# Editing a helical minibinder against an acidic site on a DUF177 protein

A surface crowded with aspartate and glutamate poses a chemical problem: its carboxylates are well solvated, and a binder must compensate for the water it displaces. The site considered here, on a DUF177 domain-containing protein from Bacillota, mixes such residues with a few nonpolar ones.

Target sequence: MRCFGMQINISSIKNEVGASKHAELDETFNPIEFDGEDVKFKEPVRISLDITNAGDFFNVQGTVSTVIELNCGRCLENFNYVLEFDFNEDYYPVKEENKLLEDEEGIPFTGEEINLEPEIKANIQLSIPMRQVCSEECQGLCTHCGVNLNKKQCGCKDDNVDPRMAVLQDLFKKE

Starting binder, 77 residues: DLRRLRRIIFLLKAILEFLQRMILYLRRQMRRGRRGGGRRRRRRRRRRYRFYLRMYRALRKFLERFLRIYRRLRRRQ

Co-folded model of the target and the binder:
């Protein structure tokens, strides 16, 4: 199912500066690629926006929320991550001859529909943390037996640390 | 070799994390920037925001490519 619901028609507010329109969207997203992995959505992407005619452009602002599944980099368990972020973008109606001005004033569009999809996807990807941990207090896995230390204490006793590993750890710290 | 590739991936992730923070910082400033300066300053911040966002997107494509190569080579070991 391709969800085309990311387009907002502005015909009703196009001719009146200061006019605004509210949009509520609830869209099912296919998994998105992040760091070579597919990130699954556990809930539809809920979008609540106001579109305001500001004269020279249309301001689109509001909130986006969803839940995604991530993998913890310390204990390797899957966990649910709540994504909530503010959306605030200016969309600039352009004639075909004015496409070169897009980067200075906002996002260009033509016609009477604003397509939100590229910016929503970009903002979702931007909001996914680069370092993914299930909890700041995550203990991770035991280096000897691989048990999840958040769930269980293992009886593994620390052997002498390999001296080359200790040197490598110090080098990475100084980086 | 896998060690060199792993190091490249680590550096790309560090750069992307920095860009992410800058982009989010600039976005927050633009949300509040009506009060913080003239039209020239707001336009300059928006231009910087879009520049960093384009860099972020481009570097993510490189990271995805290197991750695919890394996974392929790791499976052969």
């Amino acid at each position: 199912m391709r969800c085309f619901g990311m387009q907002i028609n502005i015909s009703s507010i196009k001719n009146e500066v200061g006019a605004s329109k509210h949009a509520e969207l609830d869209e099912t997203f296919n998994p998105i690629e992040f760091d070579g992995e597919d990130v699954k959505f556990k809930e539809p992407v809920r979008i609540s926006l106001d579109i305001t005619n500001a004269g020279d452009f249309f301001n689109v602002q509001g909130t986006v929320s969803t839940v995604i599944e991530l993998n913890c980099g310390r204990c390797l368990e899957n966990f649910n991550y709540v994504l909530e972020f503010d959306f605030n973008e200016d969309y600039y109606p352009v004639k075909e001859e004015n496409k070169l001005l897009e980067d200075e004033e906002g996002i260009p569009f033509t016609g009477e529909e604003i397509n939100l999809e590229p910016e929503i996807k970009a903002n979702i990807q931007l909001s996914i943390p680069m370092r993914q941990v299930c909890s700041e207090e995550c203990q991770g896995l035991c280096t000897h037996c691989g048990v999840n230390l958040n769930k269980k204490q293992c009886g593994c006793k620390d052997d002498n640390v390999d001296p080359r590993m200790a040197v490598l750890q110090d080098l990475f710290k100084k980086e | 070799d896998l060690r060199r590739l792993r190091r490249i991936i680590f550096l790309l992730k560090a750069i992307l994390e920095f860009l992410q923070r800058m982009i989010l910082y600039l976005r927050r400033q633009m949300r509040r920037g009506r009060r913080g300066g003239g039209r020239r300053r707001r336009r300059r911040r928006r231009r910087r925001y879009r520049f960093y966002l384009r860099m972020y997107r481009a570097l993510r494509k490189f990271l995805e490519r290197f991750l695919r190569i890394y996974r392929r080579l790791r499976r052969r070991q």

All structures and binding effects are model predictions, and experiments might show otherwise. The starting binder has no reliably predicted placement on the target. Every edit is to the binder, and each trial is built on and compared with the current lead.

## Trial 1: p.Arg31Met and p.Leu63Gly

With p.Arg31Met and p.Leu63Gly, the binder is predicted to hold the target less firmly. Helix 1 loses a positive charge, and helix 2 gains a residue that generally destabilizes helices. Neither design docks reliably, so contacts cannot explain the difference. The starting binder remains the lead.

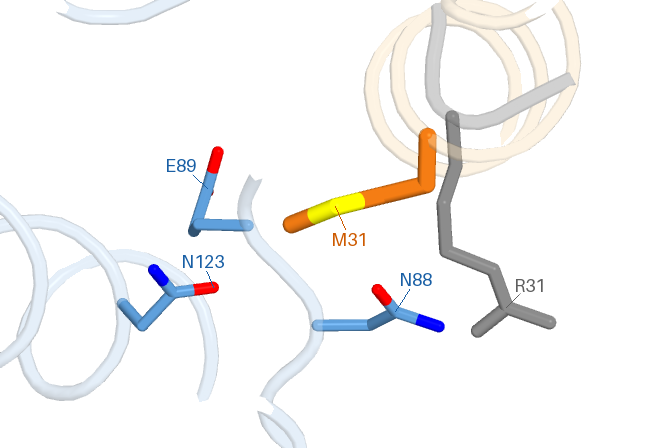
Close-up of p.Arg31Met near target Asn88, Glu89 and Asn123, with the old binder laid onto the new pose (old side chain gray, new orange, target residues blue). Each close-up shows one of several predicted models, with close polar atoms joined by dashes; the text counts only contacts that most of the models share.

## Trial 2: p.Leu53Met and p.Glu64Asp

Applied to the current lead, p.Leu53Met and p.Glu64Asp strongly favor predicted binding. A defined pose emerges, with both residues on helix 2. Met53 grazes target Glu119, Ala122, Asn123 and Leu126. Asp64 hydrogen-bonds to the backbone of target Asp35 and Gly36, despite the nearby negative charges of target Glu33 and Asp35. Both edits are carried forward, though their contributions cannot be separated.

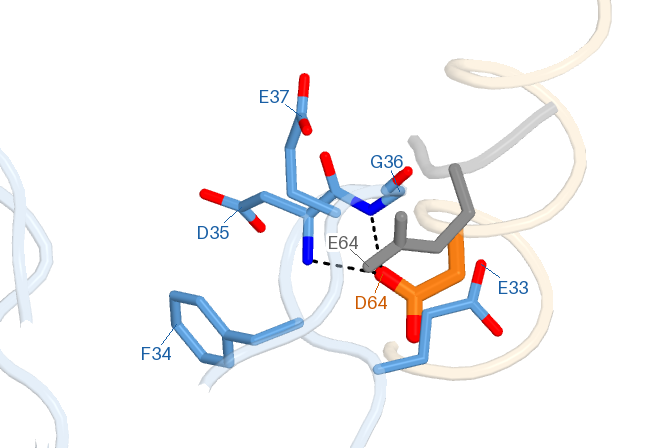
Close-up of p.Glu64Asp with target Glu33, Asp35 and Gly36.

## Trial 3: p.Arg27Tyr and p.Tyr56Val

Our model suggests that p.Arg27Tyr and p.Tyr56Val severely hinder recognition of the target. In the lead, Arg27 on helix 1 hydrogen-bonds to target Asn123, while Tyr56 on helix 2 bonds to the backbone of target Gln125 and rests against target Leu126. The variant no longer docks reliably, perhaps through losing arginine's reach, the ring's surface, or both. It is discarded.

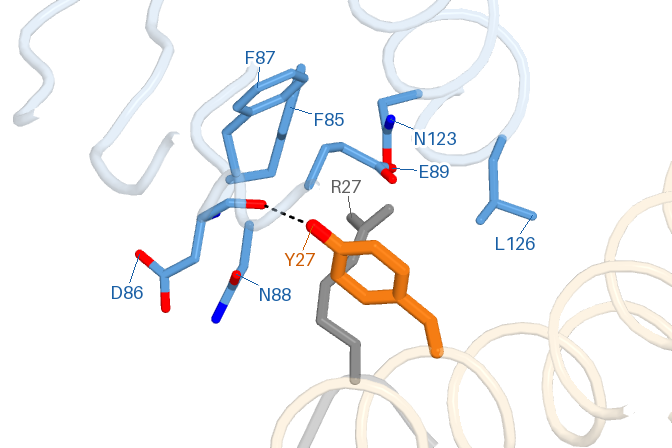
Close-up of p.Arg27Tyr with target Asp86, Asn123 and Leu126.

## Trial 4: p.Arg46Tyr and p.Arg60Leu

For p.Arg46Tyr and p.Arg60Leu, both on helix 2, predicted binding improves on the current lead. Arg46 forms salt bridges with target Glu89 and Asp90; tyrosine instead hydrogen-bonds to Glu89 and the Asp90 backbone, lying against both and against target Glu105 and Gly106. Leu60 gives up arginine's bridge to target Asp35 but retains contact with target Phe34 and adds Gln125. Binder Lys13 now pairs with that Asp35, so closer packing may come at little electrostatic cost. Both edits are kept.

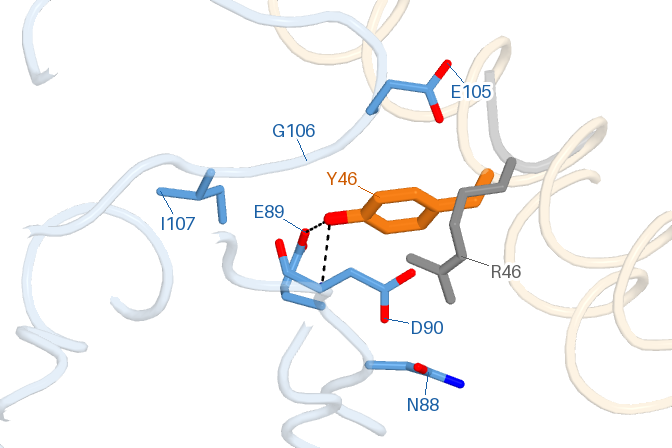
Close-up of p.Arg46Tyr with target Glu89, Asp90, Glu105 and Gly106.

## Trial 5: p.Phe51Met and p.Asp64Gln

As far as predicted binding goes, p.Phe51Met and p.Asp64Gln are detrimental. On helix 2, Phe51 brushes target Glu104, whereas methionine makes no lasting contact. Gln64 lies against target Glu33 but lacks aspartate's hydrogen bond to the target's Gly36 backbone. Binder Tyr56 also loses its backbone bond to target Gln125. These losses may outweigh the removal of a negative charge, and the lead stands.

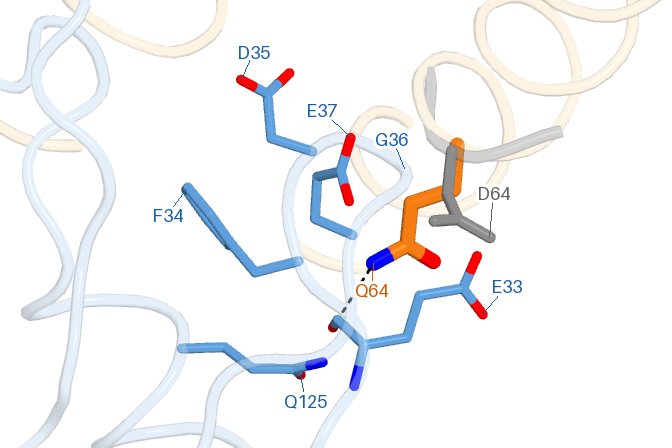
Close-up of p.Asp64Gln with target Glu33, Asp35 and Gly36.

## Trial 6: p.Tyr46His and p.Arg57Tyr

With p.Tyr46His and p.Arg57Tyr, the binder is expected to hold the target far less firmly, and its placement becomes uncertain. Histidine may be too short to reproduce Tyr46's contacts with target Glu89 and Asp90. Further along helix 2, tyrosine cannot replace Arg57's salt bridge to target Glu119. Either change could be responsible, and neither is kept.

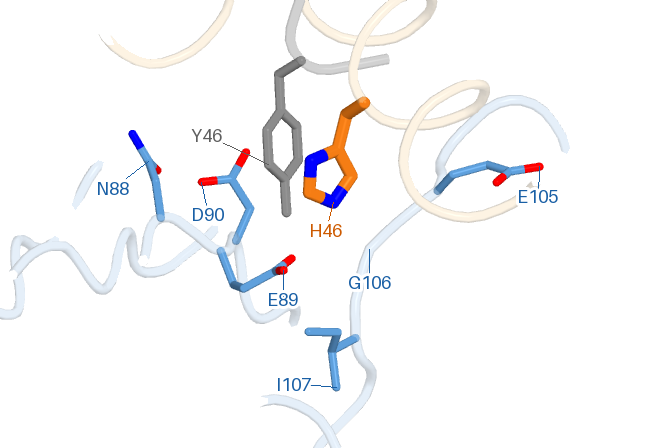
Close-up of p.Tyr46His with target Glu89, Asp90 and Glu105.

## Trial 7: p.Lys13Arg and p.Tyr56Phe

Applied to the current lead, p.Lys13Arg and p.Tyr56Phe favor binding in the model. Arg13 on helix 1 preserves lysine's salt bridge to target Asp35 and contact with target Met130, and also lies against Asp35. Phe56 loses the hydrogen bond to the target's Gln125 backbone but packs against both Gln125 and Leu126, suggesting that the hydroxyl is dispensable. Binder Arg50 gains a salt bridge to target Asp103. The pair joins the lead.

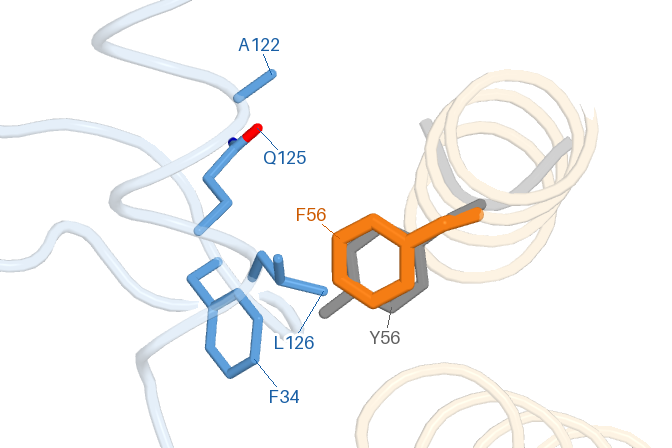
Close-up of p.Tyr56Phe with target Gln125 and Leu126.

## Trial 8: p.Leu63Phe and p.Arg76Gln

Our model suggests that p.Leu63Phe and p.Arg76Gln, both on helix 2, hardly affect recognition of the target. Leu63 sits against target Asp35, which the larger phenylalanine only skims. Neither residue at position 76 engages the target steadily. Contacts gained and lost elsewhere may roughly cancel, and the lead is unchanged.

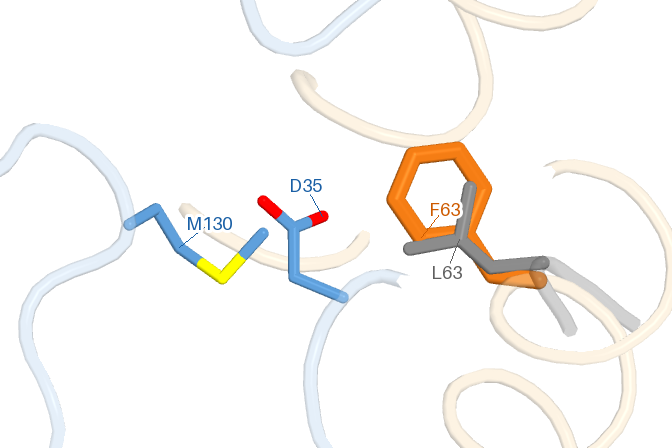
Close-up of p.Leu63Phe with target Asp35 and Met130.

## Trial 9: p.Arg42Tyr and p.Tyr49Lys

For p.Arg42Tyr and p.Tyr49Lys, both on helix 2, predicted binding stays about level with the current lead. Tyr42 hydrogen-bonds to target Asn88, where arginine has no stable partner. Lys49 exchanges tyrosine's hydrogen bonds to target Glu89 and Asn123 for a salt bridge to Glu89 and a bond to the Asn88 backbone. The trade appears even, and the edits are not adopted.

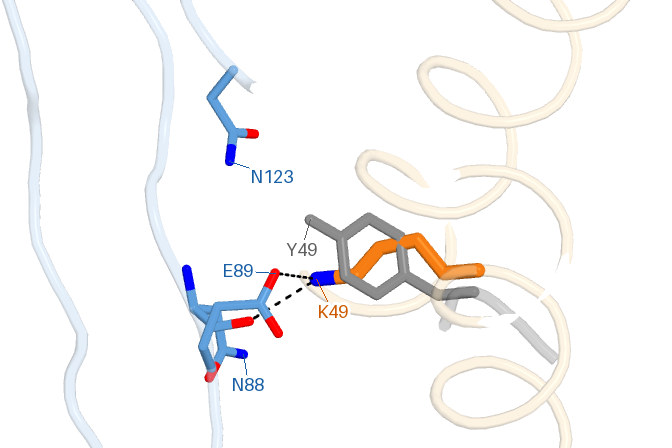
Close-up of p.Tyr49Lys with target Asn88, Glu89 and Asn123.

## Trial 10: p.Arg13Lys and p.Arg27Met

As far as modelled binding goes, p.Arg13Lys and p.Arg27Met are highly detrimental. Lys13 still bridges to target Asp35 and touches target Met130. Met27, however, cannot donate arginine's hydrogen bonds to target Asn123 and the Asp86 backbone, and makes only glancing contact. The pose shifts, and binder Arg43 loses its bridge to target Asp90. Since earlier leads carry Lys13, position 27 is the likelier cause. The lead stands.

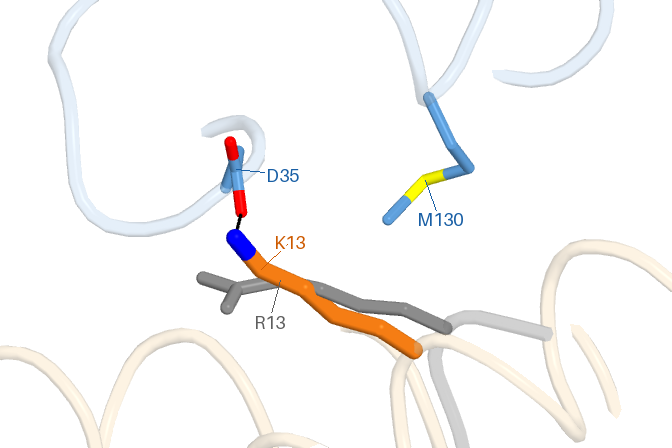
Close-up of p.Arg13Lys with target Asp35 and Met130.

## Trial 11: p.Arg27Val and p.Arg47Glu

With p.Arg27Val and p.Arg47Glu, the binder is predicted to hold the target much less firmly, with no dependable pose. Valine cannot supply Arg27's hydrogen bonds. On helix 2, Arg47 lies against target Glu104 and Glu105, where a glutamate would probably be repelled. Both edits are dropped.

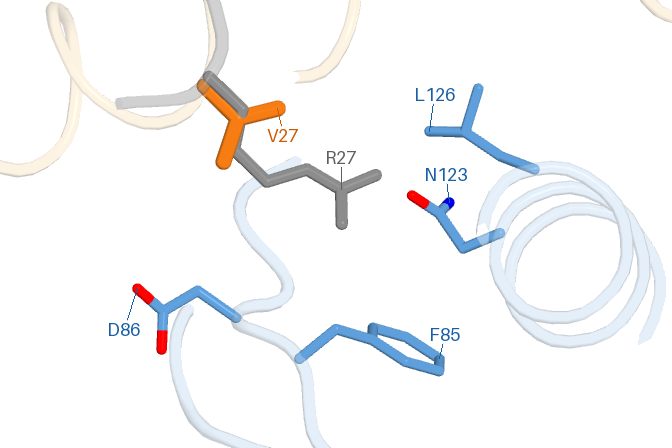
Close-up of p.Arg27Val with target Asp86, Asn123 and Leu126, the variant laid onto the earlier design's pose.

## Trial 12: p.Gln20Ile and p.Phe56Trp

Applied to the current lead, p.Gln20Ile and p.Phe56Trp strongly disfavor predicted binding, and docking becomes unreliable. Gln20 on helix 1 hydrogen-bonds to the backbone of target Leu126 and Ile128, which isoleucine's side chain cannot do. Tryptophan adds bulk where Phe56 meets target Gln125 and Leu126. This trial does not separate the two, and neither is kept.

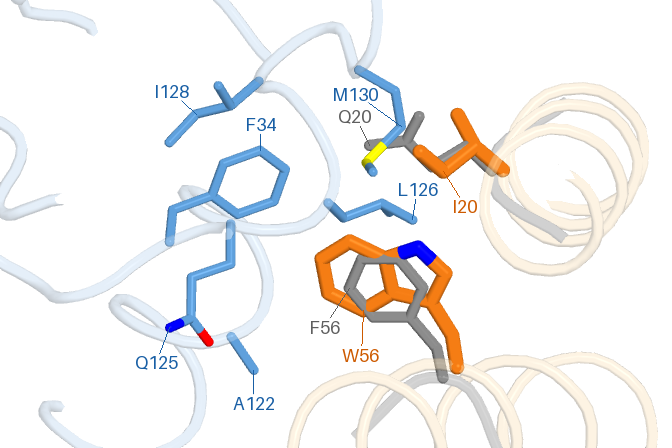
Close-up of p.Gln20Ile and p.Phe56Trp with target Gln125, Leu126 and Ile128, the variant laid onto the earlier design's pose.

## Trial 13: p.Phe56Trp and p.Leu60Asn

Our model suggests that p.Phe56Trp and p.Leu60Asn hinder recognition of the target. Trp56 retains phenylalanine's contacts with target Gln125 and Leu126, which points toward p.Gln20Ile as the main cause of the previous trial's lost pose. Polar Asn60 abandons leucine's packing against target Phe34 and Gln125, plausibly uncovering a nonpolar patch. Binder Arg50 also switches from target Asp103 to Glu102. The lead is retained.

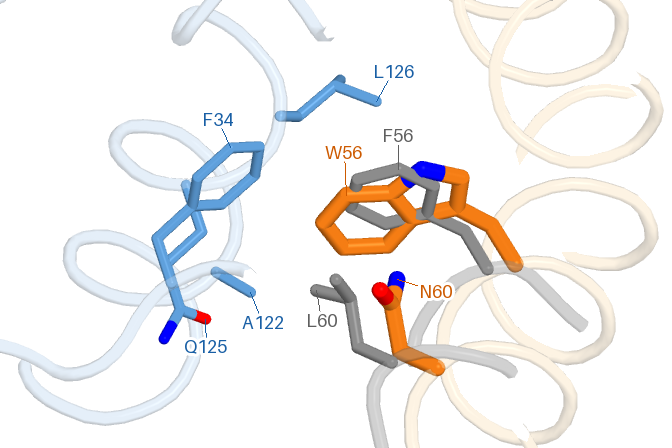
Close-up of p.Phe56Trp and p.Leu60Asn with target Phe34, Gln125 and Leu126.

## Trial 14: p.Arg13Ser and p.Asp64Trp

For p.Arg13Ser and p.Asp64Trp, predicted binding deteriorates sharply relative to the current lead, and no clear placement survives. Serine lacks the charge and length with which Arg13 engages target Asp35 and Met130. Tryptophan removes Asp64's like-charge encounter with target Glu33 but may crowd the adjoining loop. The variant is set aside.

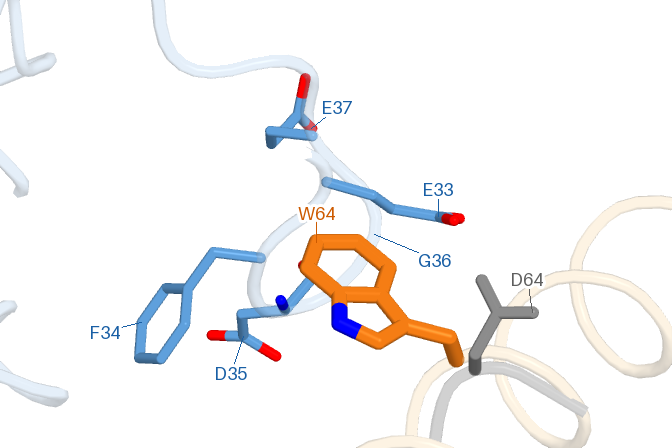
Close-up of p.Asp64Trp with target Glu33, Asp35 and Gly36, the variant laid onto the earlier design's pose.

## Trial 15: p.Tyr49Asp and p.Asp64Tyr

As far as predicted binding goes, p.Tyr49Asp and p.Asp64Tyr are very damaging, leaving the pose unresolved. Aspartate would put a negative charge where Tyr49 hydrogen-bonds to target Glu89, a position where lysine is tolerated. Tyr64 again introduces a large ring near target Glu33. Repulsion or crowding could explain the result, and the lead stands.

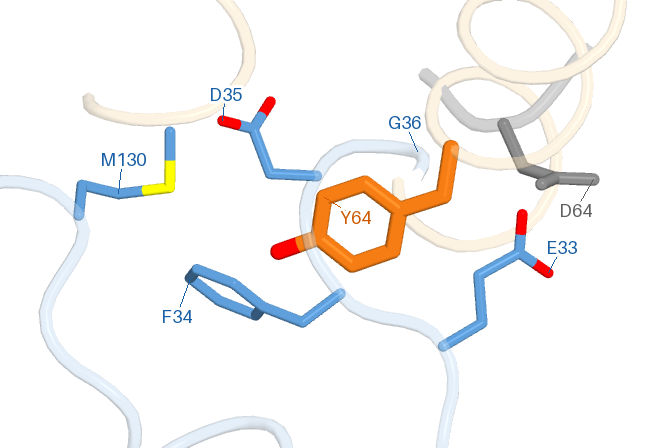
Close-up of p.Asp64Tyr with target Glu33, Asp35 and Gly36.

## Trial 16: p.Arg27Gln and p.Phe51Arg

With p.Arg27Gln and p.Phe51Arg, the modelled binder holds the target far less firmly. Gln27 keeps the hydrogen bond to target Asn123 but not the one to the target's Asp86 backbone. Arg51 only brushes target Glu104, which Phe51 packs against, despite its complementary charge. The pose shifts, suggesting that partial replacement of these contacts is insufficient. Neither edit is kept.

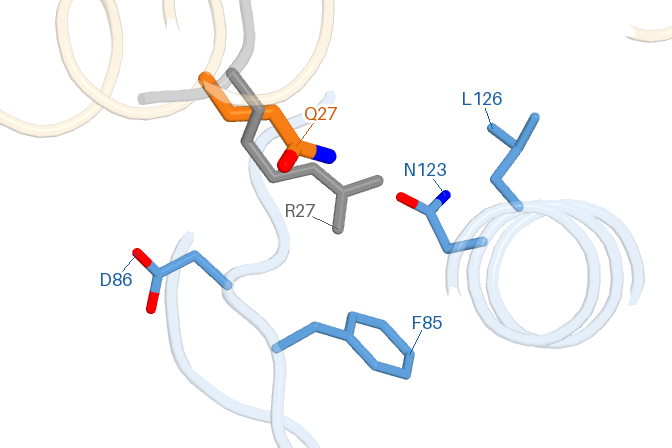
Close-up of p.Arg27Gln with target Asp86, Asn123 and Leu126.

## The resulting design

The best design is that of trial 7, carrying p.Lys13Arg, p.Arg46Tyr, p.Leu53Met, p.Tyr56Phe, p.Arg60Leu and p.Glu64Asp. It has a confidently modelled interface and is predicted to bind far better than the start.

Final sequence: DLRRLRRIIFLLRAILEFLQRMILYLRRQMRRGRRGGGRRRRRRRYRRYRFYMRMFRALLKFLDRFLRIYRRLRRRQ

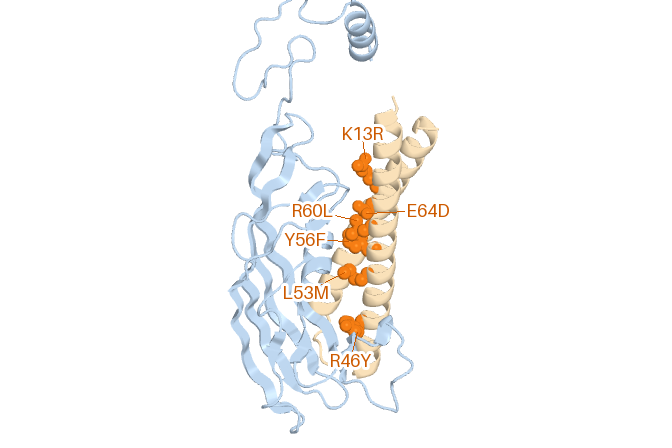
The whole final complex, with the target pale blue, the binder pale orange and side chains that differ from the start as orange spheres.

## What the predictions favor

The predictions favor long, positive side chains facing the target's acids. Binder Arg13 pairs with target Asp35, Arg43 with Asp90 and Glu105, Arg50 with Glu89, Asp103 and Glu119, and Arg57 with Glu119. Added positive charge is not always rewarded, however: the preferred designs have tyrosine at binder position 46 and leucine at 60 in place of arginine.

Hydrogen-bond donors are favored at binder positions 20 and 27, with glutamine reaching the target's Leu126 and Ile128 backbone and arginine spanning target Asp86 and Asn123. Every variant replacing Arg27 fares far worse. Nonpolar Met53, Phe56 and Leu60 on the binder cover target Ala122, Leu126 and Phe34, while binder position 49 accepts tyrosine or lysine beside target Glu89.

On the binder, the predictions argue against acids at 47 and 49, short side chains at 13 and 56, isoleucine at 20, asparagine at 60, and glutamine or large rings in place of Asp64. Because edits come in pairs, each single-position preference remains an inference.